The target was a WYL domain-containing protein: MNYLLKQSLQQQIPIEMIYMKKNGECTKRKIIVQRQTDQLIQAYCLSKKTMRTFRKDCILALAPIKLTRSSAHAVS

The starting binder was a nanobody, numbered here sequentially along its chain: QVQLVESGGGLVQPGGSLRLSCAASGFTLSDFLMIWVRQAPGKGPEWIAYIRSNRRKIRDDSTKGRFTISRDNAKNTLYLQMTSLKPEDTALYYCARLDLSYNIKMYRGPGTQVTVSS

Backbone model:
């Protein structure tokens, strides 16, 4: 199981996904995972602003959303 | 210059077998995600199987167990072994290289025709 899917589901954070559609076209999407099974995920697609179902077999890549670092150690 | 050339298609009877080949040039095949796609008459394209650079193979459910993707790194060639062929497998079959860098790019060959008919 990919750690990023679990993290997105549990923490409701956006992740970036490259997905292969049934027709072979590939898209890059920002999603927040809402549910998952062994074969599928249900996720909110930020660009389409709608819920979508994705096959895990068609997920080609996952990445965290890049964060801009700031003075994190200065917080008290 | 990325080039992909498929071969091995033809006319085959139901229940028969074929091995399709995809000769790659201009790049090292094992460094990329490689896929087989088919397009049947009157239908849109559909992916069949892919093999990742780490050698993991994924097959679509509709052909699971009948079609096997593989590669020969020494020959820089991708294969699709097809068995128990059915008339609904009749299609143009092509291979593709998928580049998953900043810009998603797909490089595909012209394809090879597979016709399964009595």
């Amino acid at each position: 199981m990919n750690y990023l899917l679990k993290q997105s589901l549990q923490q409701q954070i956006p992740i970036e996904m490259i997905y292969m559609k049934k027709n072979g076209e590939c898209t890059k999407r920002k999603i927040i995972v809402q549910r998952q099974t062994d074969q599928l995920i249900q996720a909110y697609c930020l660009s389409k602003k709608t819920m979508r179902t994705f096959r895990k077999d068609c997920i080609l890549a996952l990445a965290p959303i890049k964060l801009t670092r700031s003075s994190a150690h200065a917080v008290s | 210059q990325v080039q992909l050339v498929e071969s091995g298609g033809g006319l085959v009877q139901p229940g028969g077998s074929l091995r399709l080949s995809c000769a790659a040039s201009g790049f090292t095949l094992s460094d990329f995600l490689m896929i087989w796609v088919r397009q049947a008459p009157g239908k849109g394209p559909e992916w069949i199987a892919y093999i990742r650079s780490n050698r993991r193979k994924i097959r679509d459910d509709s052909t699971k167990g009948r079609f096997t993707i593989s590669r020969d790194n020494a020959k820089n060639t991708l294969y699709l072994q097809m068995t128990s062929l059915k008339p609904e497998d009749t299609a143009l079959y092509y291979c593709a290289r998928l580049d998953l860098s900043y810009n998603i790019k797909m490089y595909r060959g012209p394809g090879t025709q597979v016709t399964v008919s009595s």

All structures and binding outcomes described here were predicted by computation, and none was measured in an experiment.

The first mutant combined L33->Y in CDR1 with R52->Y in CDR2 and scored about level with the starting design. L33 had rested against target L60 and R52 had grazed it, whereas neither tyrosine kept a steady contact. New hydrogen bonds from binder W47 and S101 to target D57 and K28, respectively, may have offset the loss. The starting design remained the template, the best design so far and the basis for the next mutant.

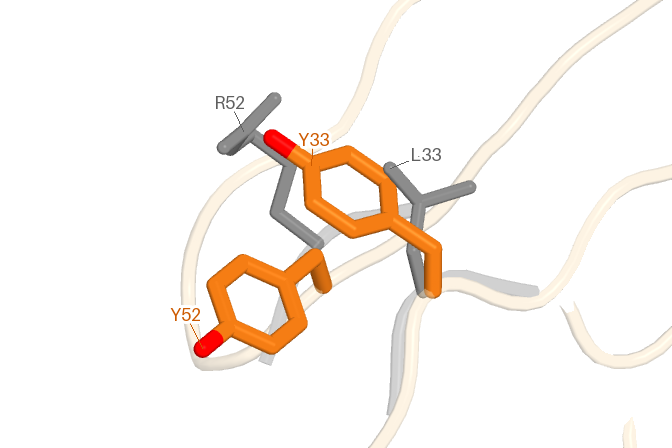
L33->Y and R52->Y are shown with the old binder laid onto the new pose, old side chains gray and new ones orange; target residues, blue in close-ups, are too distant to appear here. Dashes in these pictures mark polar contacts in a single prediction; the text goes by what most predictions agree on, which may be fewer bonds.

L98->K, L100->V, S101->F and M106->Y, all in CDR3, came out behind in the prediction. L98 had packed against target C26, and L100 against target I18 and L60, while the other two made only glancing contacts. The mutant could not be placed reliably on the target, possibly because a charge and a shorter side chain disturbed this nonpolar packing.

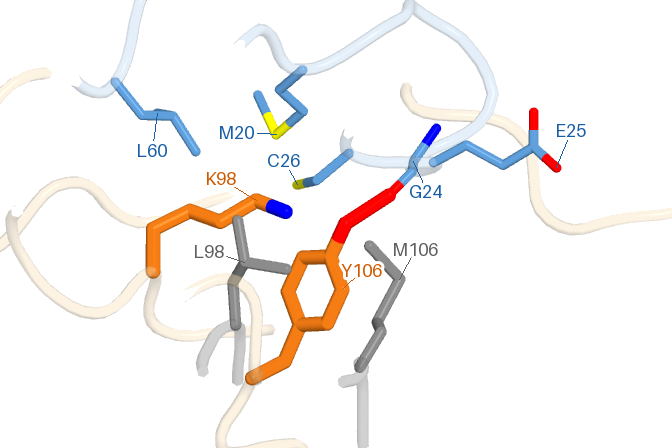
L98->K and M106->Y are shown with target M20, G24, E25, C26 and L60.

With I35->L in CDR1 and Y102->R and I104->V in CDR3, the nanobody scored above the template. V104 kept the isoleucine's contacts with target C26, T27 and K28, but L35 only brushed target M20, and position 102 lost its backbone hydrogen bond to target K28. The gain may instead have come from a shift in pose, which brought binder W47 against target I59 and let binder R59 form a salt bridge with target D57. No single substitution could be credited, and all three entered the template.

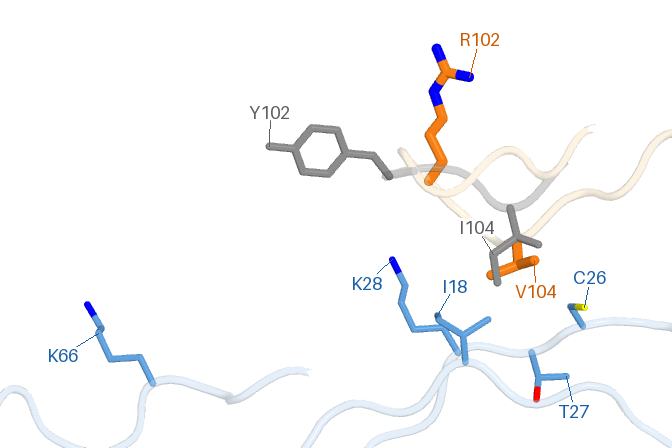
I104->V and Y102->R appear beside target I18, C26, T27, K28 and K66.

Y50->L in CDR2, together with L98->H and R102->K, was expected to reduce affinity sharply. Y50 had both packed against target L60 and hydrogen-bonded to its backbone, a bond that a leucine side chain cannot make. Histidine also put a polar ring where leucine had met target C26. Either change could explain why no dependable pose emerged.

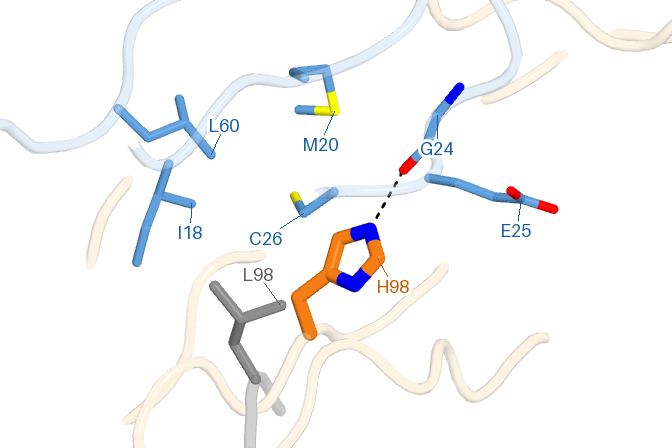
L98->H is drawn with target I18, M20, G24, E25, C26 and L60.

The mutant carrying L35->D, L98->D and L100->D scored far below the template. L35 had lightly touched target M20, L98 had leaned on target C26, and L100 had made a backbone hydrogen bond to target K28. Burying carboxylates against a largely nonpolar surface is costly, which probably accounts for the lack of a convincing complex.

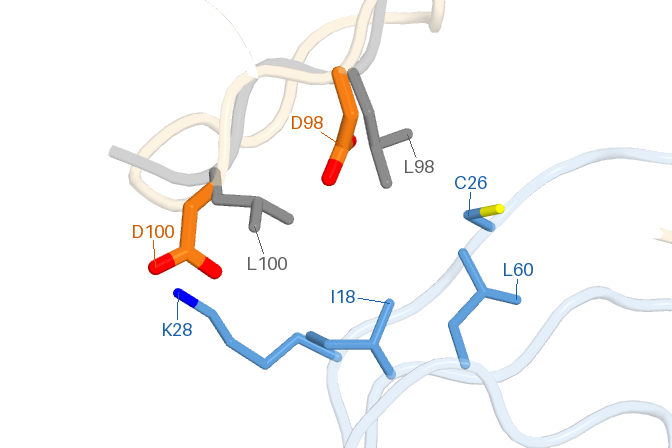
L98->D and L100->D are laid onto the template's pose near target I18, C26, K28 and L60.

S30->R, L35->I, K57->R and R102->Y made binding less likely, by the model. Contacts changed little: position 30 stayed clear of the target, and the others only skimmed target M20, L60 or K28. Two substitutions restored starting residues, but the contacts did not explain the decline.

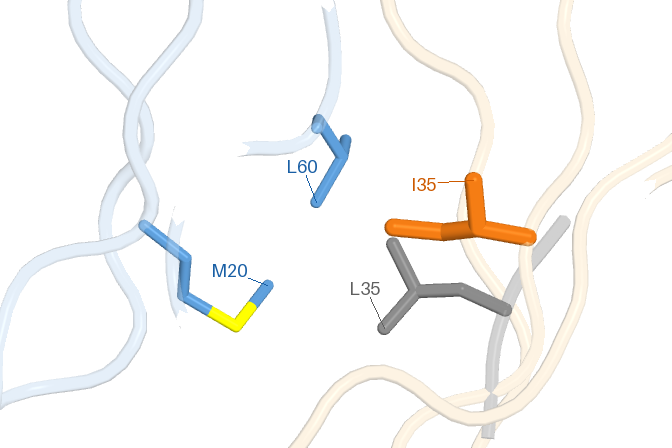
L35->I is shown next to target M20 and L60.

T28->N, L29->V and S30->R in CDR1, with S53->G in CDR2, left the prediction essentially unchanged. None of these positions held a steady target contact before or after. Elsewhere, binder W47 lost a hydrogen bond to the backbone of target I59, and binder R59 came near the like charge of target R55, with no evident net cost. The template was kept.

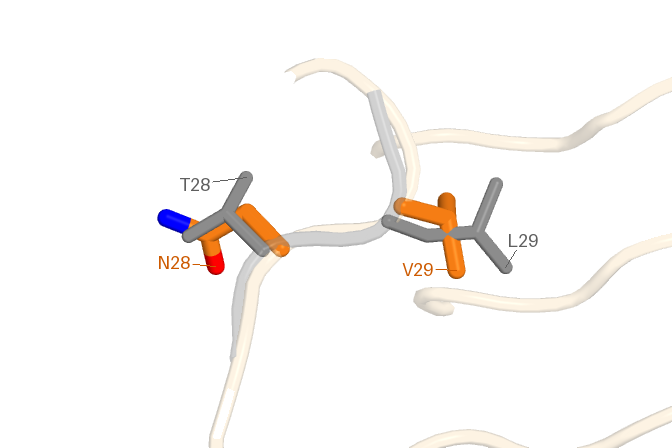
T28->N and L29->V are shown with the old binder laid onto the new pose and no target residue near enough to draw.

Pairing K57->G with R102->G put the mutant far behind in the prediction. The old residues had only grazed target L60 and K28, respectively, so lost contacts hardly explained the absence of a reliable pose. Glycine may have made the loops too flexible, or the two positive charges may have mattered indirectly.

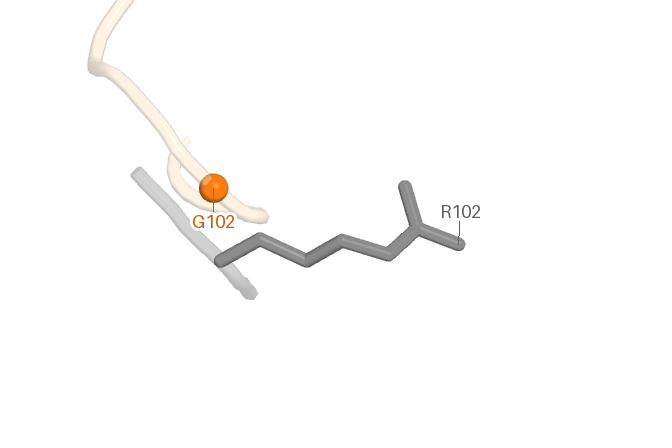
R102->G is shown with no target residue within drawing distance.

R59->N in CDR2 and S101->G in CDR3 came out ahead in the prediction. N59 gave up the arginine's packing and salt bridge with target D57 but kept the hydrogen bond to its backbone. G101 made a backbone hydrogen bond to target K28, where serine had made no steady contact, perhaps because glycine allows more backbone conformations. Binder L35 also settled against target L60, and binder P45 moved from target N23 to K22. Both substitutions were carried forward.

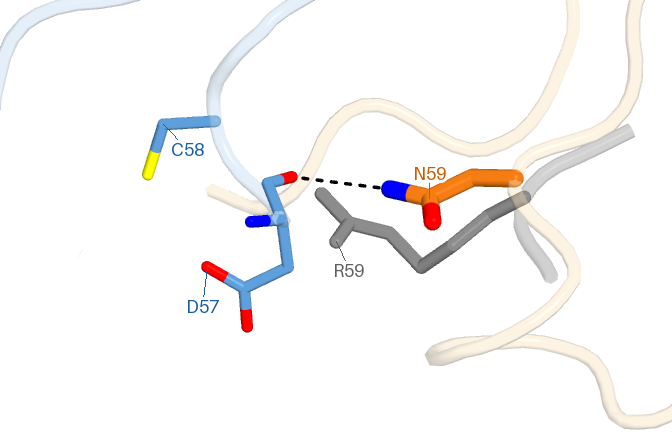
R59->N appears with target D57 and C58.

The combination of S30->R, R56->I, K57->R and L100->I was expected to enhance affinity. I100 packed against target I18 as leucine had, and the other three new residues had no steady contacts, position 57 losing its light touch on target M1 and L60. Binder D61 gained contact with target D57, but a meeting of two acidic residues offered no clear reason for the improvement. This mutant became the template.

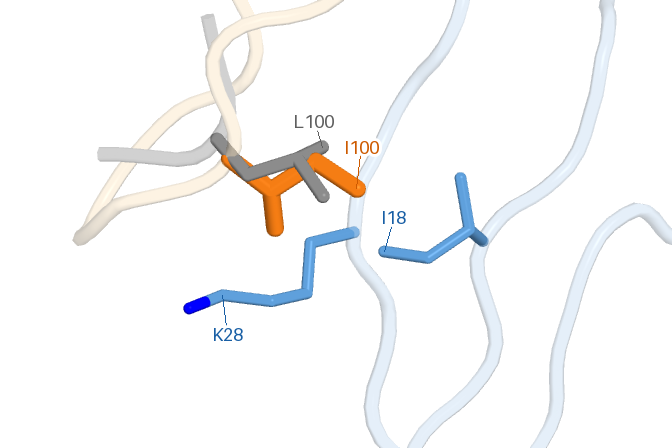
L100->I is drawn beside target I18 and K28.

A mutant with L35->F, Y50->N, N59->I and V104->Y was far less likely to bind, by the model, and had no trustworthy pose. L35 and Y50 had packed against target L60, N59 had bonded to the backbone of target D57, and V104 had lain along target C26, T27 and K28. The aromatic rings may have crowded their sites, while the substitutions at 50 and 59 probably removed hydrogen bonds.

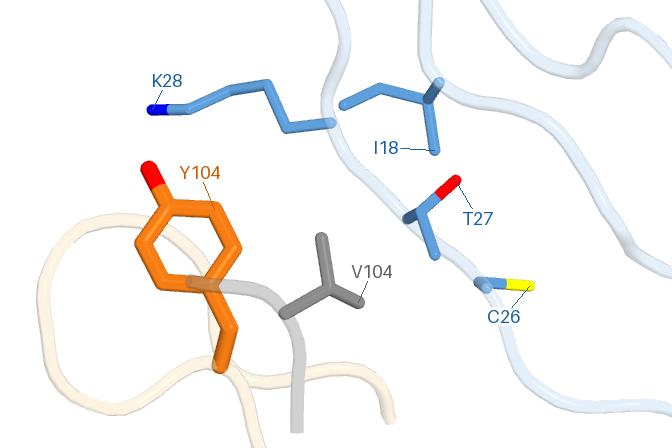
V104->Y is laid onto the template's pose by target I18, C26, T27 and K28.

N59->P, L98->G, G101->P and R102->K together scored far below the template. N59 and G101 had hydrogen-bonded to target D57 and K28, respectively, and proline, which restricts the backbone and lacks an amide hydrogen, may have prevented both bonds. Glycine at 98 also removed the side chain that had covered target C26. The mutant's placement was too uncertain to separate these effects.

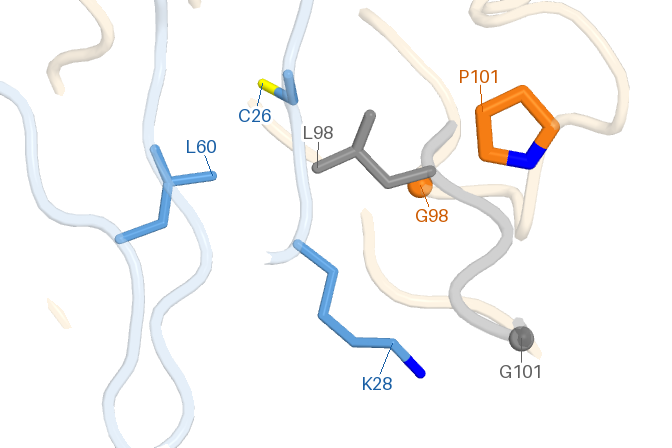
G101->P and L98->G are overlaid on the template's pose with target C26, K28 and L60.

For L35->I, Y50->L, G101->D and M106->L, the model predicted a large reduction in affinity. L50 still packed against target L60 but lost the hydrogen bond to its backbone, and I35 left that residue to brush target M20. D101 lost the backbone bond to target K28, while position 106 remained peripheral. Binder W47 and D61 also lost their packing against target I59 and D57, respectively. New hydrogen bonds from binder R57 to target L60 and from binder I100 to target K28 apparently did not compensate.

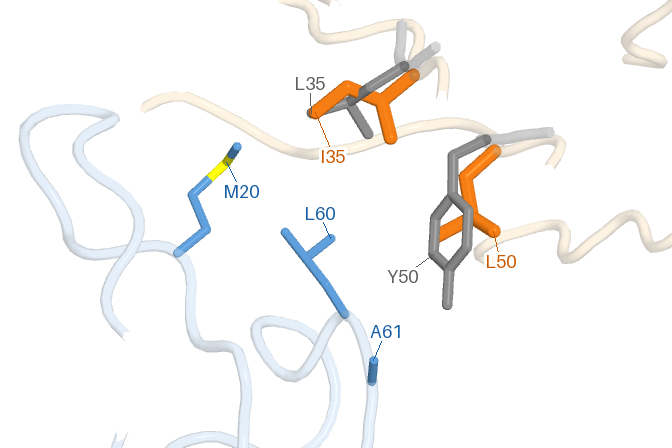
Y50->L and L35->I are shown with target M20, L60 and A61.

The Y50->R, I100->L and V104->W mutant fell far behind in the prediction and yielded no credible pose. Leucine at 100 had packed against target I18 in earlier templates, making it the least likely cause. More plausibly, arginine could not reproduce the tyrosine's fit at target L60, or tryptophan was too bulky for the valine's place along target C26 to K28.

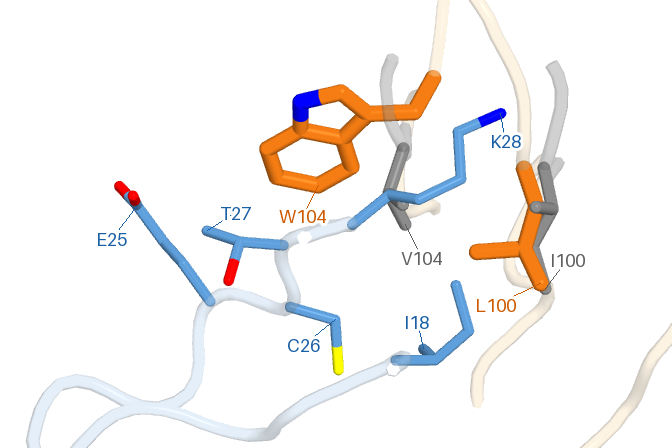
V104->W and I100->L are laid onto the template's pose among target I18, E25, C26, T27 and K28.

Binding became much less likely, by the model, with L35->H, L98->I and M106->L. L35 and L98 had packed against target L60 and C26, respectively, whereas M106 had made only light contacts. No reliable complex was obtained, but histidine's polarity or isoleucine's branching near the backbone could have spoiled the leucines' fit.

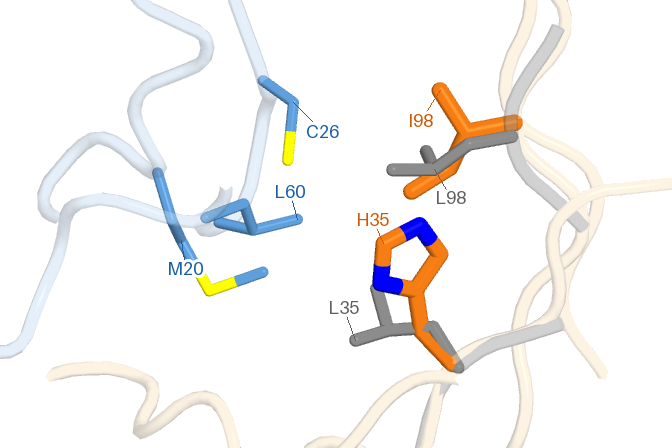
L98->I and L35->H are overlaid on the template's pose beside target M20, C26 and L60.

Y50->G, L98->F and R102->K scored far below the template, leaving the pose uncertain. Glycine removed both the ring and the hydroxyl that had engaged target L60, and phenylalanine may have been too large beside target C26. Lysine preserved the charge of a residue that had only grazed target K28.

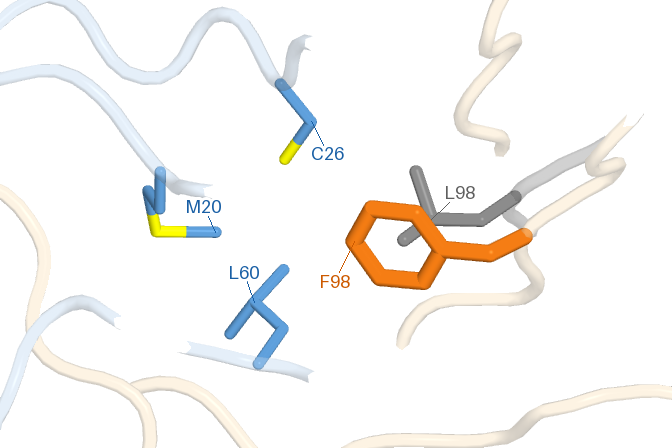
L98->F is shown near target M20, C26 and L60.

L98->F, R102->M and V104->T were expected to reduce affinity greatly. Y50 was intact this time, yet the mutant could not be placed with confidence. Possible causes were extra bulk against target C26, the loss of charge at 102, and a hydroxyl replacing one of the valine's methyl groups along target C26 to K28.

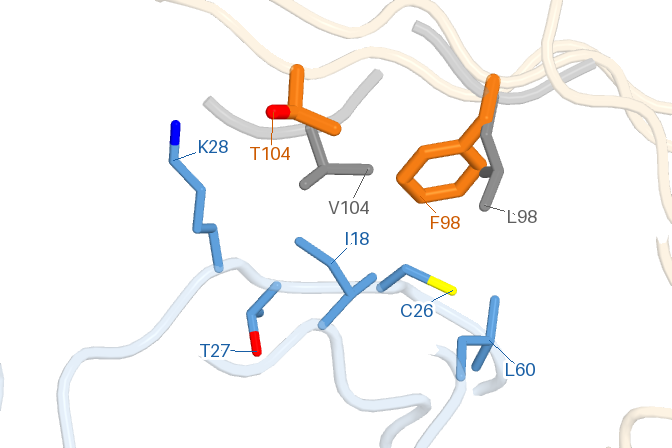
V104->T and L98->F are laid onto the template's pose with target I18, C26, T27, K28 and L60.

The best design overall carried S30->R, I35->L, R56->I, K57->R, R59->N, L100->I, S101->G, Y102->R and I104->V. It scored far above the starting nanobody, with an interface predicted at moderate confidence. Its sequence was: QVQLVESGGGLVQPGGSLRLSCAASGFTLRDFLMLWVRQAPGKGPEWIAYIRSNRIRINDDSTKGRFTISRDNAKNTLYLQMTSLKPEDTALYYCARLDIGRNVKMYRGPGTQVTVSS

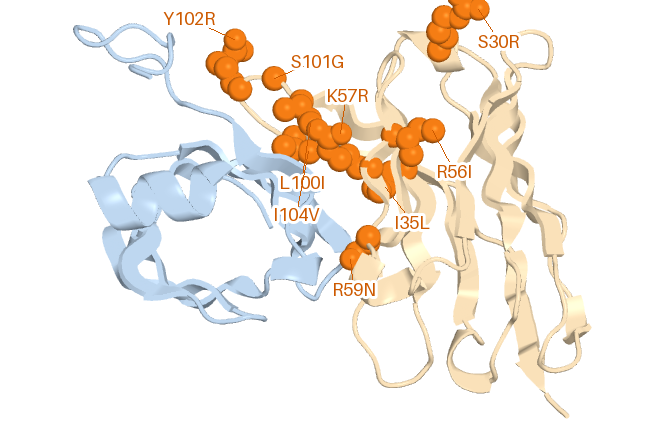
The whole final complex is shown with the target pale blue, the binder pale orange and side chains that differ from the start as orange spheres.

For this target, the predictions favored nonpolar packing combined with hydrogen bonds involving the backbone. In the binder's framework, V37 and P45 met target M20, with P45 also reaching target K22 and G24. The aromatic W47 covered target M20, C58, I59 and L60 and bonded to the backbone of target D57 and I59, although these framework positions were never varied. Target L60 was best served by leucine at binder position 35 and tyrosine at 50. Asparagine at 59 sufficed to bond to the backbone of target D57 without a salt bridge.

In CDR3, the predictions favored modest aliphatic side chains: leucine at 98 against target C26, isoleucine or leucine at 100 against target I18, and valine at 104 along target C26 to K28. Glycine at 101 supplied a backbone bond to target K28. Because substitutions always came in groups, the cautions are inferences: avoid replacing binder Y50 or L98, putting charged, polar or bulky aromatic residues at the aliphatic positions, introducing proline at 59 or 101, or placing glycines at both 57 and 102.